User: A lysine stands out among the leucines, valines and threonines on one sheet of an archaeal putative nickel-responsive regulator. How does this 71-residue minibinder meet it?

Target: MVIVSLSIPDELLSELDSVLGEEWYASRSEVIRQAVRKYISEYKQLEAIEGEVVATITVLYEKVTKDIELTHVQHEYQDIITTYLHSHLTEKSCLEVMVVKGPSERLRHLIDGLKSNRRVEQIKFSVMSMEIKNNSP

Starting binder: SNSTEMKIALIEQLINALEDNDPLDILALKVAAKEVKADEDKTEEDEKALAAQKEKLKKYLPDEEVDEIFN

Modelled complex:
């Protein structure tokens, strides 16, 4: 067993403890282990997908400044984004919905970029169709 | 219009991807449907296509919930 230190925003930790109830101090490590296992499982599932894919990506993110978009990631992946919807939900949050079509490597990198962005509050993706590995014309 | 058609195609993709009333999926559907309804250049074909997606969603959700999403 290895012990590690983590930096977690106070508000997020309070939400977790609220869900865990009276046993929060005993349950934190277990929930975090389960979350890590889920993250690894999703990463491996994405990594196993090959060839051309079609996917939907929905992102709920915090509008920290005057900018309302996920600028760097979206610009870098414009080549695979076929449909894009941006909506200002509240003063502080935005919703973006994307349909992407392209190489699975590009999809994985896009999803990884979104997951690593601190402003992203929630992300949901679904791979809707997987092309056969050898998608020749 | 082409923009309206693309939003309706997005709604179709979201419905195909729907998982057990996921709140983020439902929110995305509500936002997309609202955007289509607000489009002033939508055609009669667009309205028929949107109505077809509404009926398709009823296979997965109660009628009352679907009406709320599309209204």

Reply: All structures and outcomes here are computed, with no measured affinities behind them. That lysine, target Lys124, forms salt bridges with binder Glu19 and Asp25. The binder's first helix lays Met6, Leu10, Gln13 and Leu14 across target Thr83, Leu85, Val97 and Val99. From its second helix, Leu24 rests against target Thr58, Gln122, Ile123 and Lys124, while Leu27 and Val31 meet target Leu95.

Each step modifies the baseline, the best design so far, and only improvements carry forward.

User: Is the M6L/L24I variant a stronger binder?

Reply: No, it is predicted to be far weaker. The variant has no reliable placement, so the fate of binder Met6's contact with target Thr83, and of binder Leu24's packing, is unknown. Isoleucine branches nearer the backbone than leucine and may fit poorly, but either substitution could be responsible.

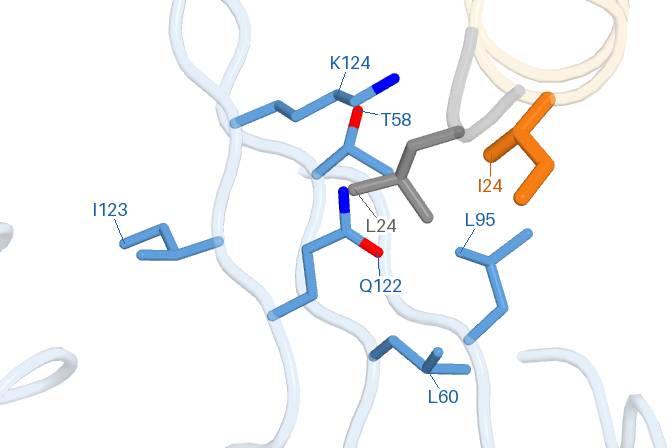
L24I beside target Thr58 and Gln122, with the old side chain gray, the new one orange and target residues blue. Only one of the repeated predictions is pictured each time, with dashes for its possible hydrogen bonds; a bond that most other predictions lack is treated as absent in the text.

User: Should Q13L/D25I count as a downgrade?

Reply: No, a predicted upgrade, and it becomes the baseline. Binder Leu13 keeps glutamine's contact with target Val99 and adds Thr56 and Met128. Binder Ile25 trades a salt bridge for packing against target Lys124, which now pairs with binder Asp22. Added nonpolar contact plausibly helps, though neither substitution is isolated.

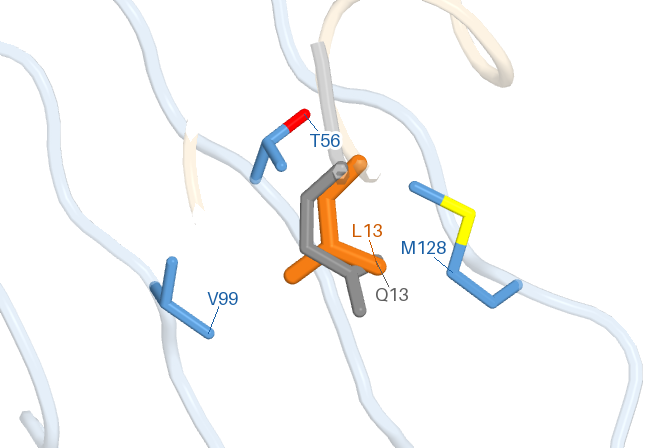
Q13L with target Thr56, Val99 and Met128.

User: What does M6H/L10Y/L24Q do to binding?

Reply: It sharply weakens predicted binding, leaving no dependable complex. Binder Met6 only grazes the target in the baseline, but Leu10 covers target Thr83, Leu85, Val97 and Val99. Tyrosine may crowd that patch, and polar glutamine may be a poor replacement for binder Leu24.

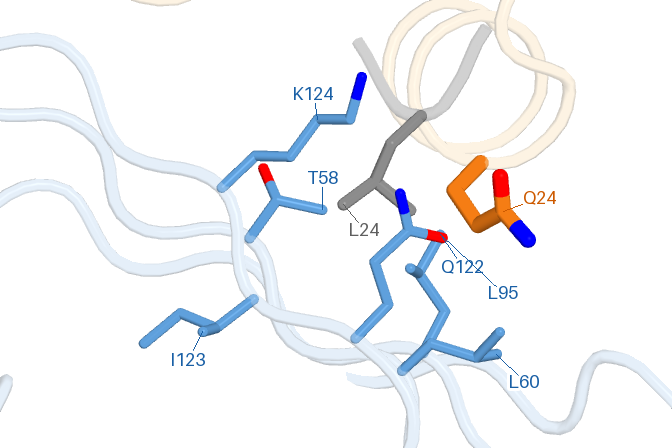
L24Q with target Thr58, Gln122 and Ile123.

User: Is binding worse or better with N2S/L13Q/Y60K?

Reply: Neither; it is computed to be about unchanged. Binder Ser2 loses asparagine's hydrogen bond to the target Tyr84 backbone, binder Gln13 retains only target Val99, and binder position 60 makes no steady contact either way. The contacts don't explain why these losses are tolerated.

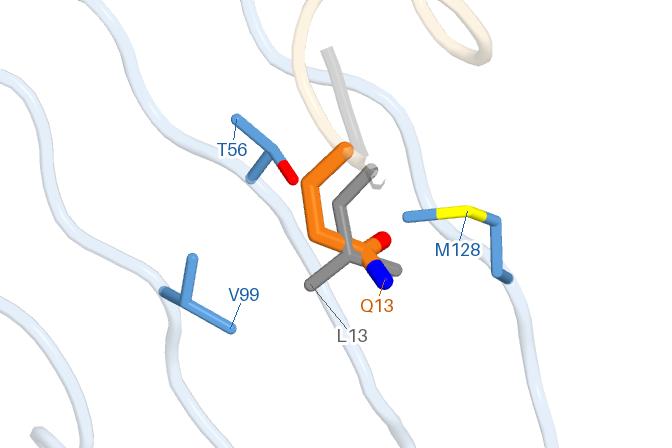
L13Q with target Thr56, Val99 and Met128.

User: Is L10V/I25M worth pursuing?

Reply: Not for binding, which is predicted to stay level. The shorter binder Val10 keeps target Thr83 and Leu85 but no longer reaches Val97 or Val99. Binder Met25 leans on target Lys124 as isoleucine does, suggesting some freedom of shape there.

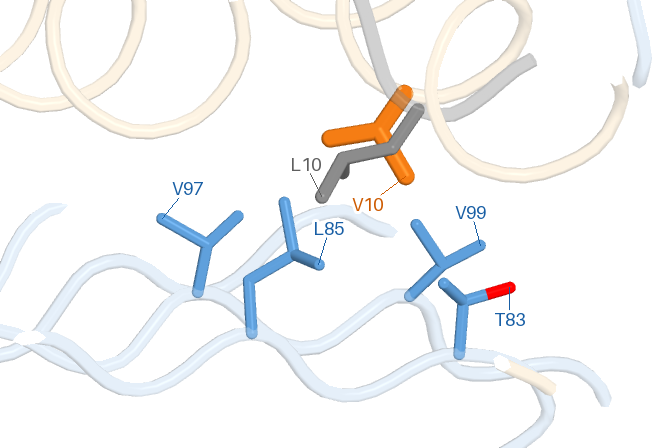
L10V with target Thr83, Leu85, Val97 and Val99.

User: Does K7F/L14E/A32Y make a stronger binder?

Reply: No, a much weaker one is expected, with its placement uncertain. Binder Leu14 sits on target Val97, where burying glutamate's charge would probably be costly. Binder Lys7 and Ala32 both lie by target Leu85, so two aromatic rings might also crowd it.

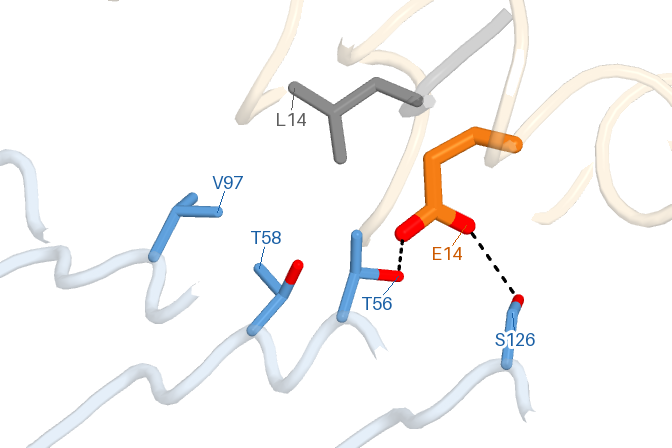
L14E with target Thr56, Thr58 and Val97.

User: Is N2Y/L24F/A28H a downgrade from the baseline?

Reply: Yes, a large predicted downgrade, without a trustworthy bound structure. Binder Ala28, on the second helix, lightly brushes target Thr58, Leu95 and Val97. Histidine may not fit there, especially beside an enlarged binder residue 24. Binder Asn2's hydrogen bond is also at risk.

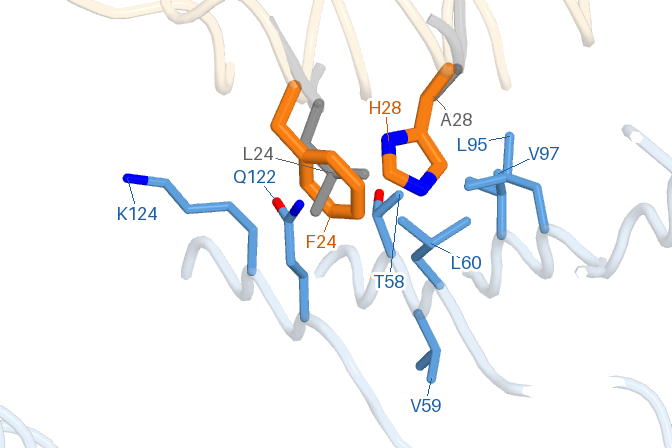
L24F/A28H laid onto the earlier design's pose, with target Thr58, Leu95 and Val97.

User: How does L29I/V31A affect binding?

Reply: Modelled binding holds steady. Binder position 29 has no consistent target contact before or after. Binder Val31 presses against target Ser87 and Leu95, whereas alanine only skims them, so that packing seems dispensable in this setting.

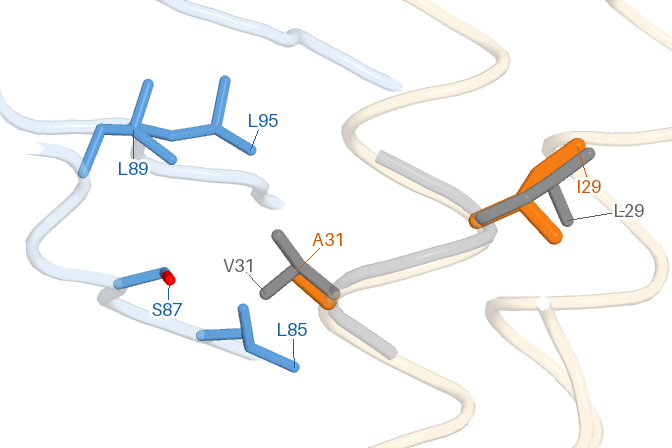
V31A/L29I with target Leu85, Ser87 and Leu95.

User: Does binding get worse or better with E19Y/L24T/I25Y?

Reply: Far worse, by prediction. Binder Thr24 keeps target Thr58 and Lys124 and hydrogen-bonds to Gln122, but loses Ile123. Binder Tyr25 still meets target Lys124, while binder Tyr19 gives up glutamate's faint contact with it. The new hydrogen bond may not repay the lost nonpolar bulk.

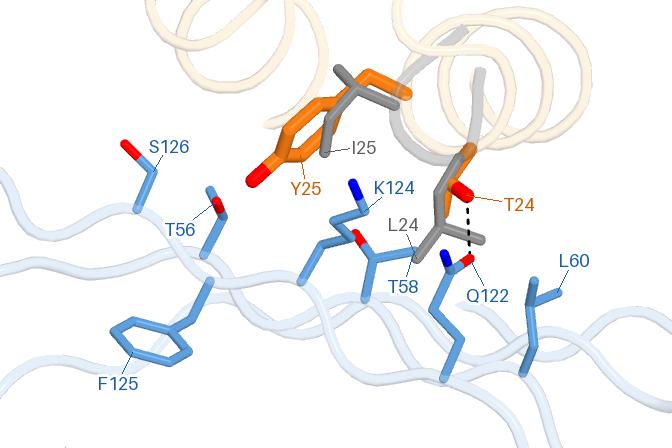
L24T/I25Y with target Thr58, Gln122 and Lys124.

User: Is the N2P/E35Q/D46L variant worth pursuing?

Reply: Yes, it is predicted to bind better and becomes the baseline. Where glutamate merely grazes target His86, binder Gln35 hydrogen-bonds to its backbone and packs against target Leu85. Binder Pro2 loses the hydrogen bond to target Tyr84, and binder position 46, on the third helix, stays off the interface. No single substitution can take the credit.

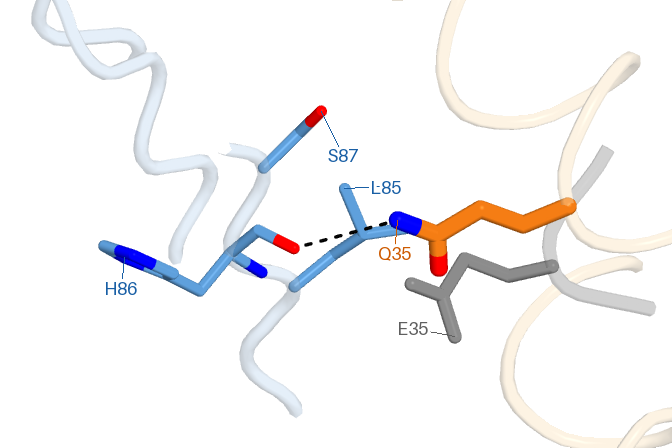
E35Q with target Leu85, His86 and Ser87.

User: Is Q35E/K56R a stronger binder?

Reply: No, it is expected to bind about as well. Binder Glu35 keeps target Leu85 but drops the bond to His86, and binder position 56 makes no steady contact either way. That hydrogen bond alone therefore seems unlikely to explain the previous gain.

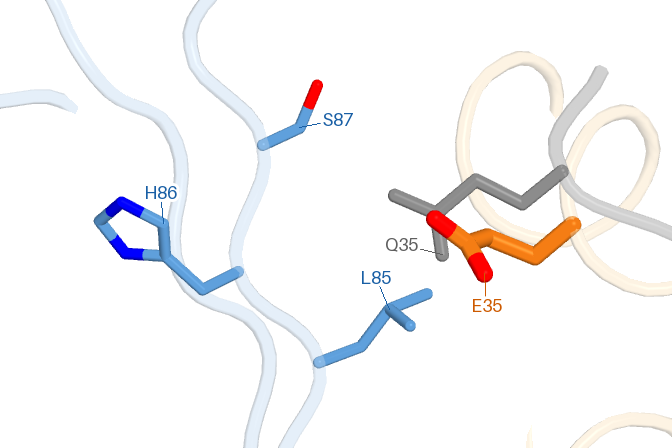
Q35E with target Leu85, His86 and Ser87.

User: Would L10H/L24T be a downgrade?

Reply: Yes, a steep one in the predictions, with no convincing docked arrangement. In the baseline, binder Leu10 covers target Leu85 and Val97, and binder Leu24 meets target Thr58, Gln122 and Ile123. Making both more polar probably undermines each helix's hydrophobic packing.

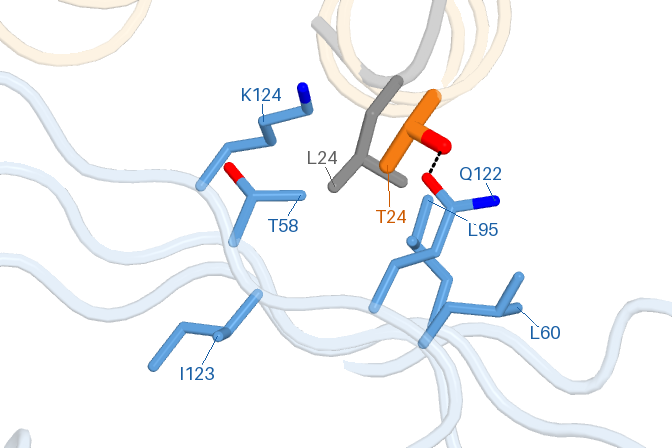
L24T with target Thr58, Gln122 and Ile123.

User: What does L14V/E19Y do to binding?

Reply: It greatly weakens computed binding, and the new contacts are unresolved. Valine may fall short of target Val97, which binder Leu14 reaches, and it suits a helix less well. Binder Glu19 only brushes target Lys124, but tyrosine in that loop could contribute too.

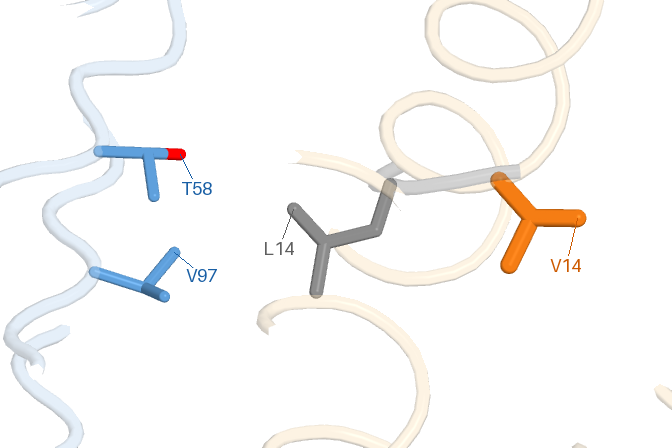
L14V with target Thr58 and Val97.

User: Is binding worse or better with L13V/L24F/I25Y?

Reply: Worse, as modelled. Binder Val13 keeps target Thr56 and exchanges Val99 for Met128. Binder Phe24 adds target Val59, Leu60, Leu95 and Lys124, and binder Tyr25 gains a hydrogen bond to target Ser126. With so much added, the contacts don't readily explain the decline.

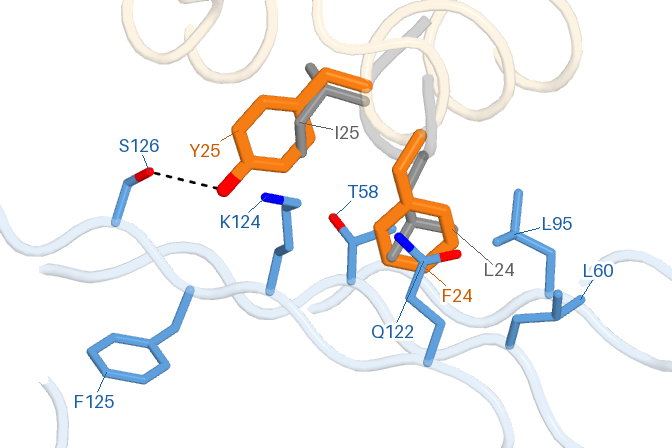
L24F/I25Y with target Leu60, Lys124 and Ser126.

User: Does L13Q/V31A merit pursuing?

Reply: No, predicted binding is far worse, and the binder cannot be placed reliably. Binder Leu13 covers target Thr56 and Val99, and binder Val31 covers target Ser87 and Leu95. Each substitution appears in a neutral step on the previous baseline, so weakening both helices together may be the trouble, though the background also differs.

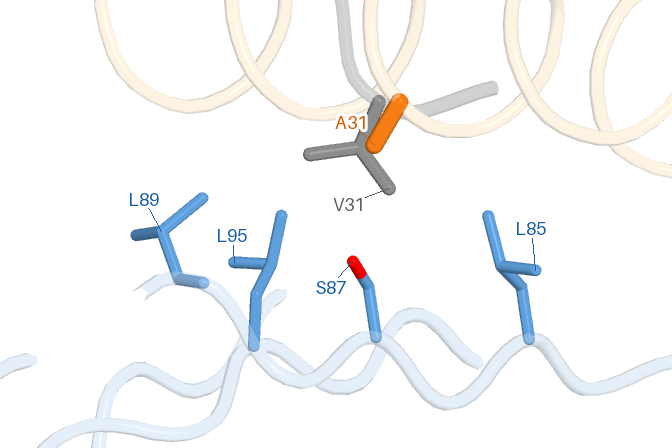
V31A with target Ser87, Leu89 and Leu95.

User: Does the E19D/L24F/I25V variant bind more strongly?

Reply: No, about equally, by prediction. Binder Phe24 again spreads onto target Val59, Leu60 and Leu95. Target Lys124 gains a salt bridge from binder Asp19 and stays against binder Val25, while binder Leu10 loses target Leu85. Gains and losses may cancel, but phenylalanine can evidently be accommodated.

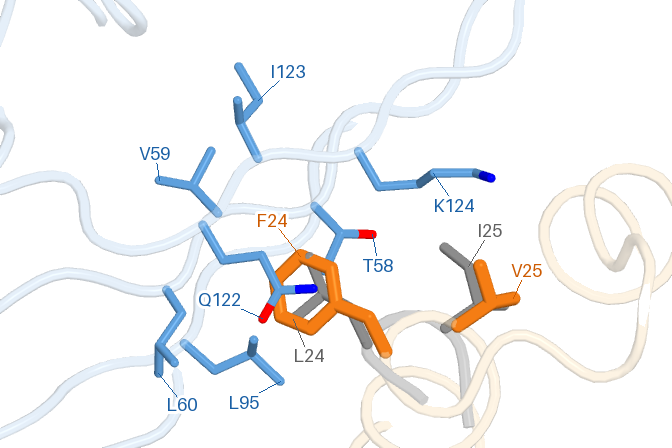
L24F/I25V with target Val59, Leu60 and Lys124.

User: Should L24I/V31K be considered a downgrade?

Reply: Yes, a major computed downgrade, with no credible pose. Lysine in place of binder Val31 would bring charge near target Leu95, and isoleucine may disturb the fit by target Thr58. Both variants containing L24I fare badly, though neither isolates it.

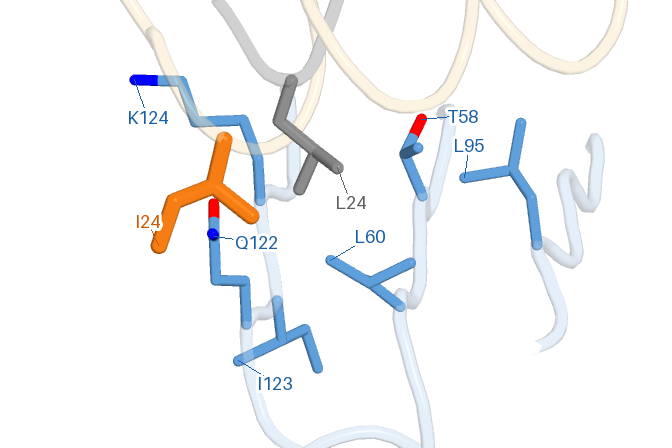
L24I laid onto the earlier design's pose, with target Thr58, Leu95 and Gln122.

User: What happens to binding with A17W/E19R/L24F?

Reply: It is predicted to weaken greatly. Binder Trp17 packs against target Thr56 and Ser126, which alanine hardly reaches, and binder Phe24 makes its wider contacts. However, binder Leu14 and Ile25 lose target Val97 and Lys124, respectively. The rings may displace these neighbours, and binder Arg19, which has no steady contact, may repel the lysine.

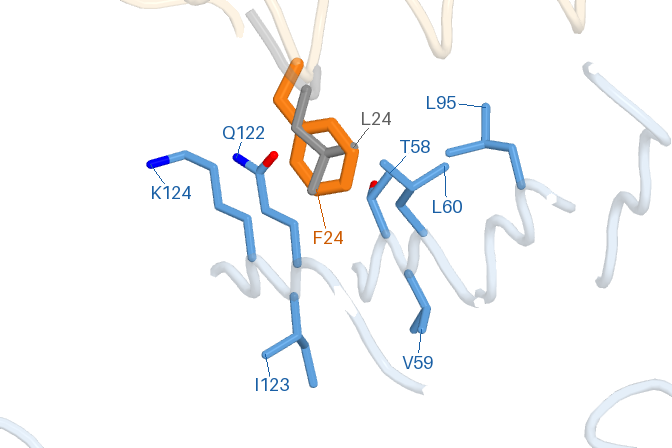
L24F with target Val59, Leu60 and Leu95.

User: Which design is best overall?

Reply: The one carrying Q13L/D25I and N2P/E35Q/D46L. It is predicted to bind far better than the start, with a confidently modelled interface.

Final binder: SPSTEMKIALIELLINALEDNDPLIILALKVAAKQVKADEDKTEELEKALAAQKEKLKKYLPDEEVDEIFN

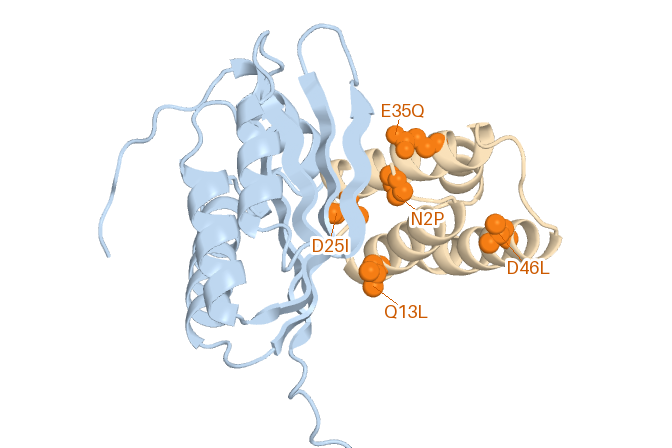
The final complex, with the target pale blue, the binder pale orange and side chains that differ from the start as orange spheres.

User: What does this target want from a binder?

Reply: The predictions favor two helices presenting medium-sized nonpolar side chains to the sheet. On the first, binder Leu10, Leu13 and Leu14 cover target Thr56, Leu85, Val97 and Val99. On the second, binder Leu24 sits by target Thr58, Gln122 and Ile123, while binder Leu27 and Val31 share target Leu95. Leucine looks safest at binder position 24, although it is never substituted alone.

Target Lys124 appears to suit an acidic partner, binder Asp22, together with nonpolar packing from binder Ile25. Binder position 35 accepts glutamine or glutamate against target Leu85.

With the caution that substitutions always come in groups, the predictions argue against polar or charged residues at binder positions 10, 14 and 24, lysine at 31, bulky rings at 17 or 28, and giving up the packing at 13 and 31 together.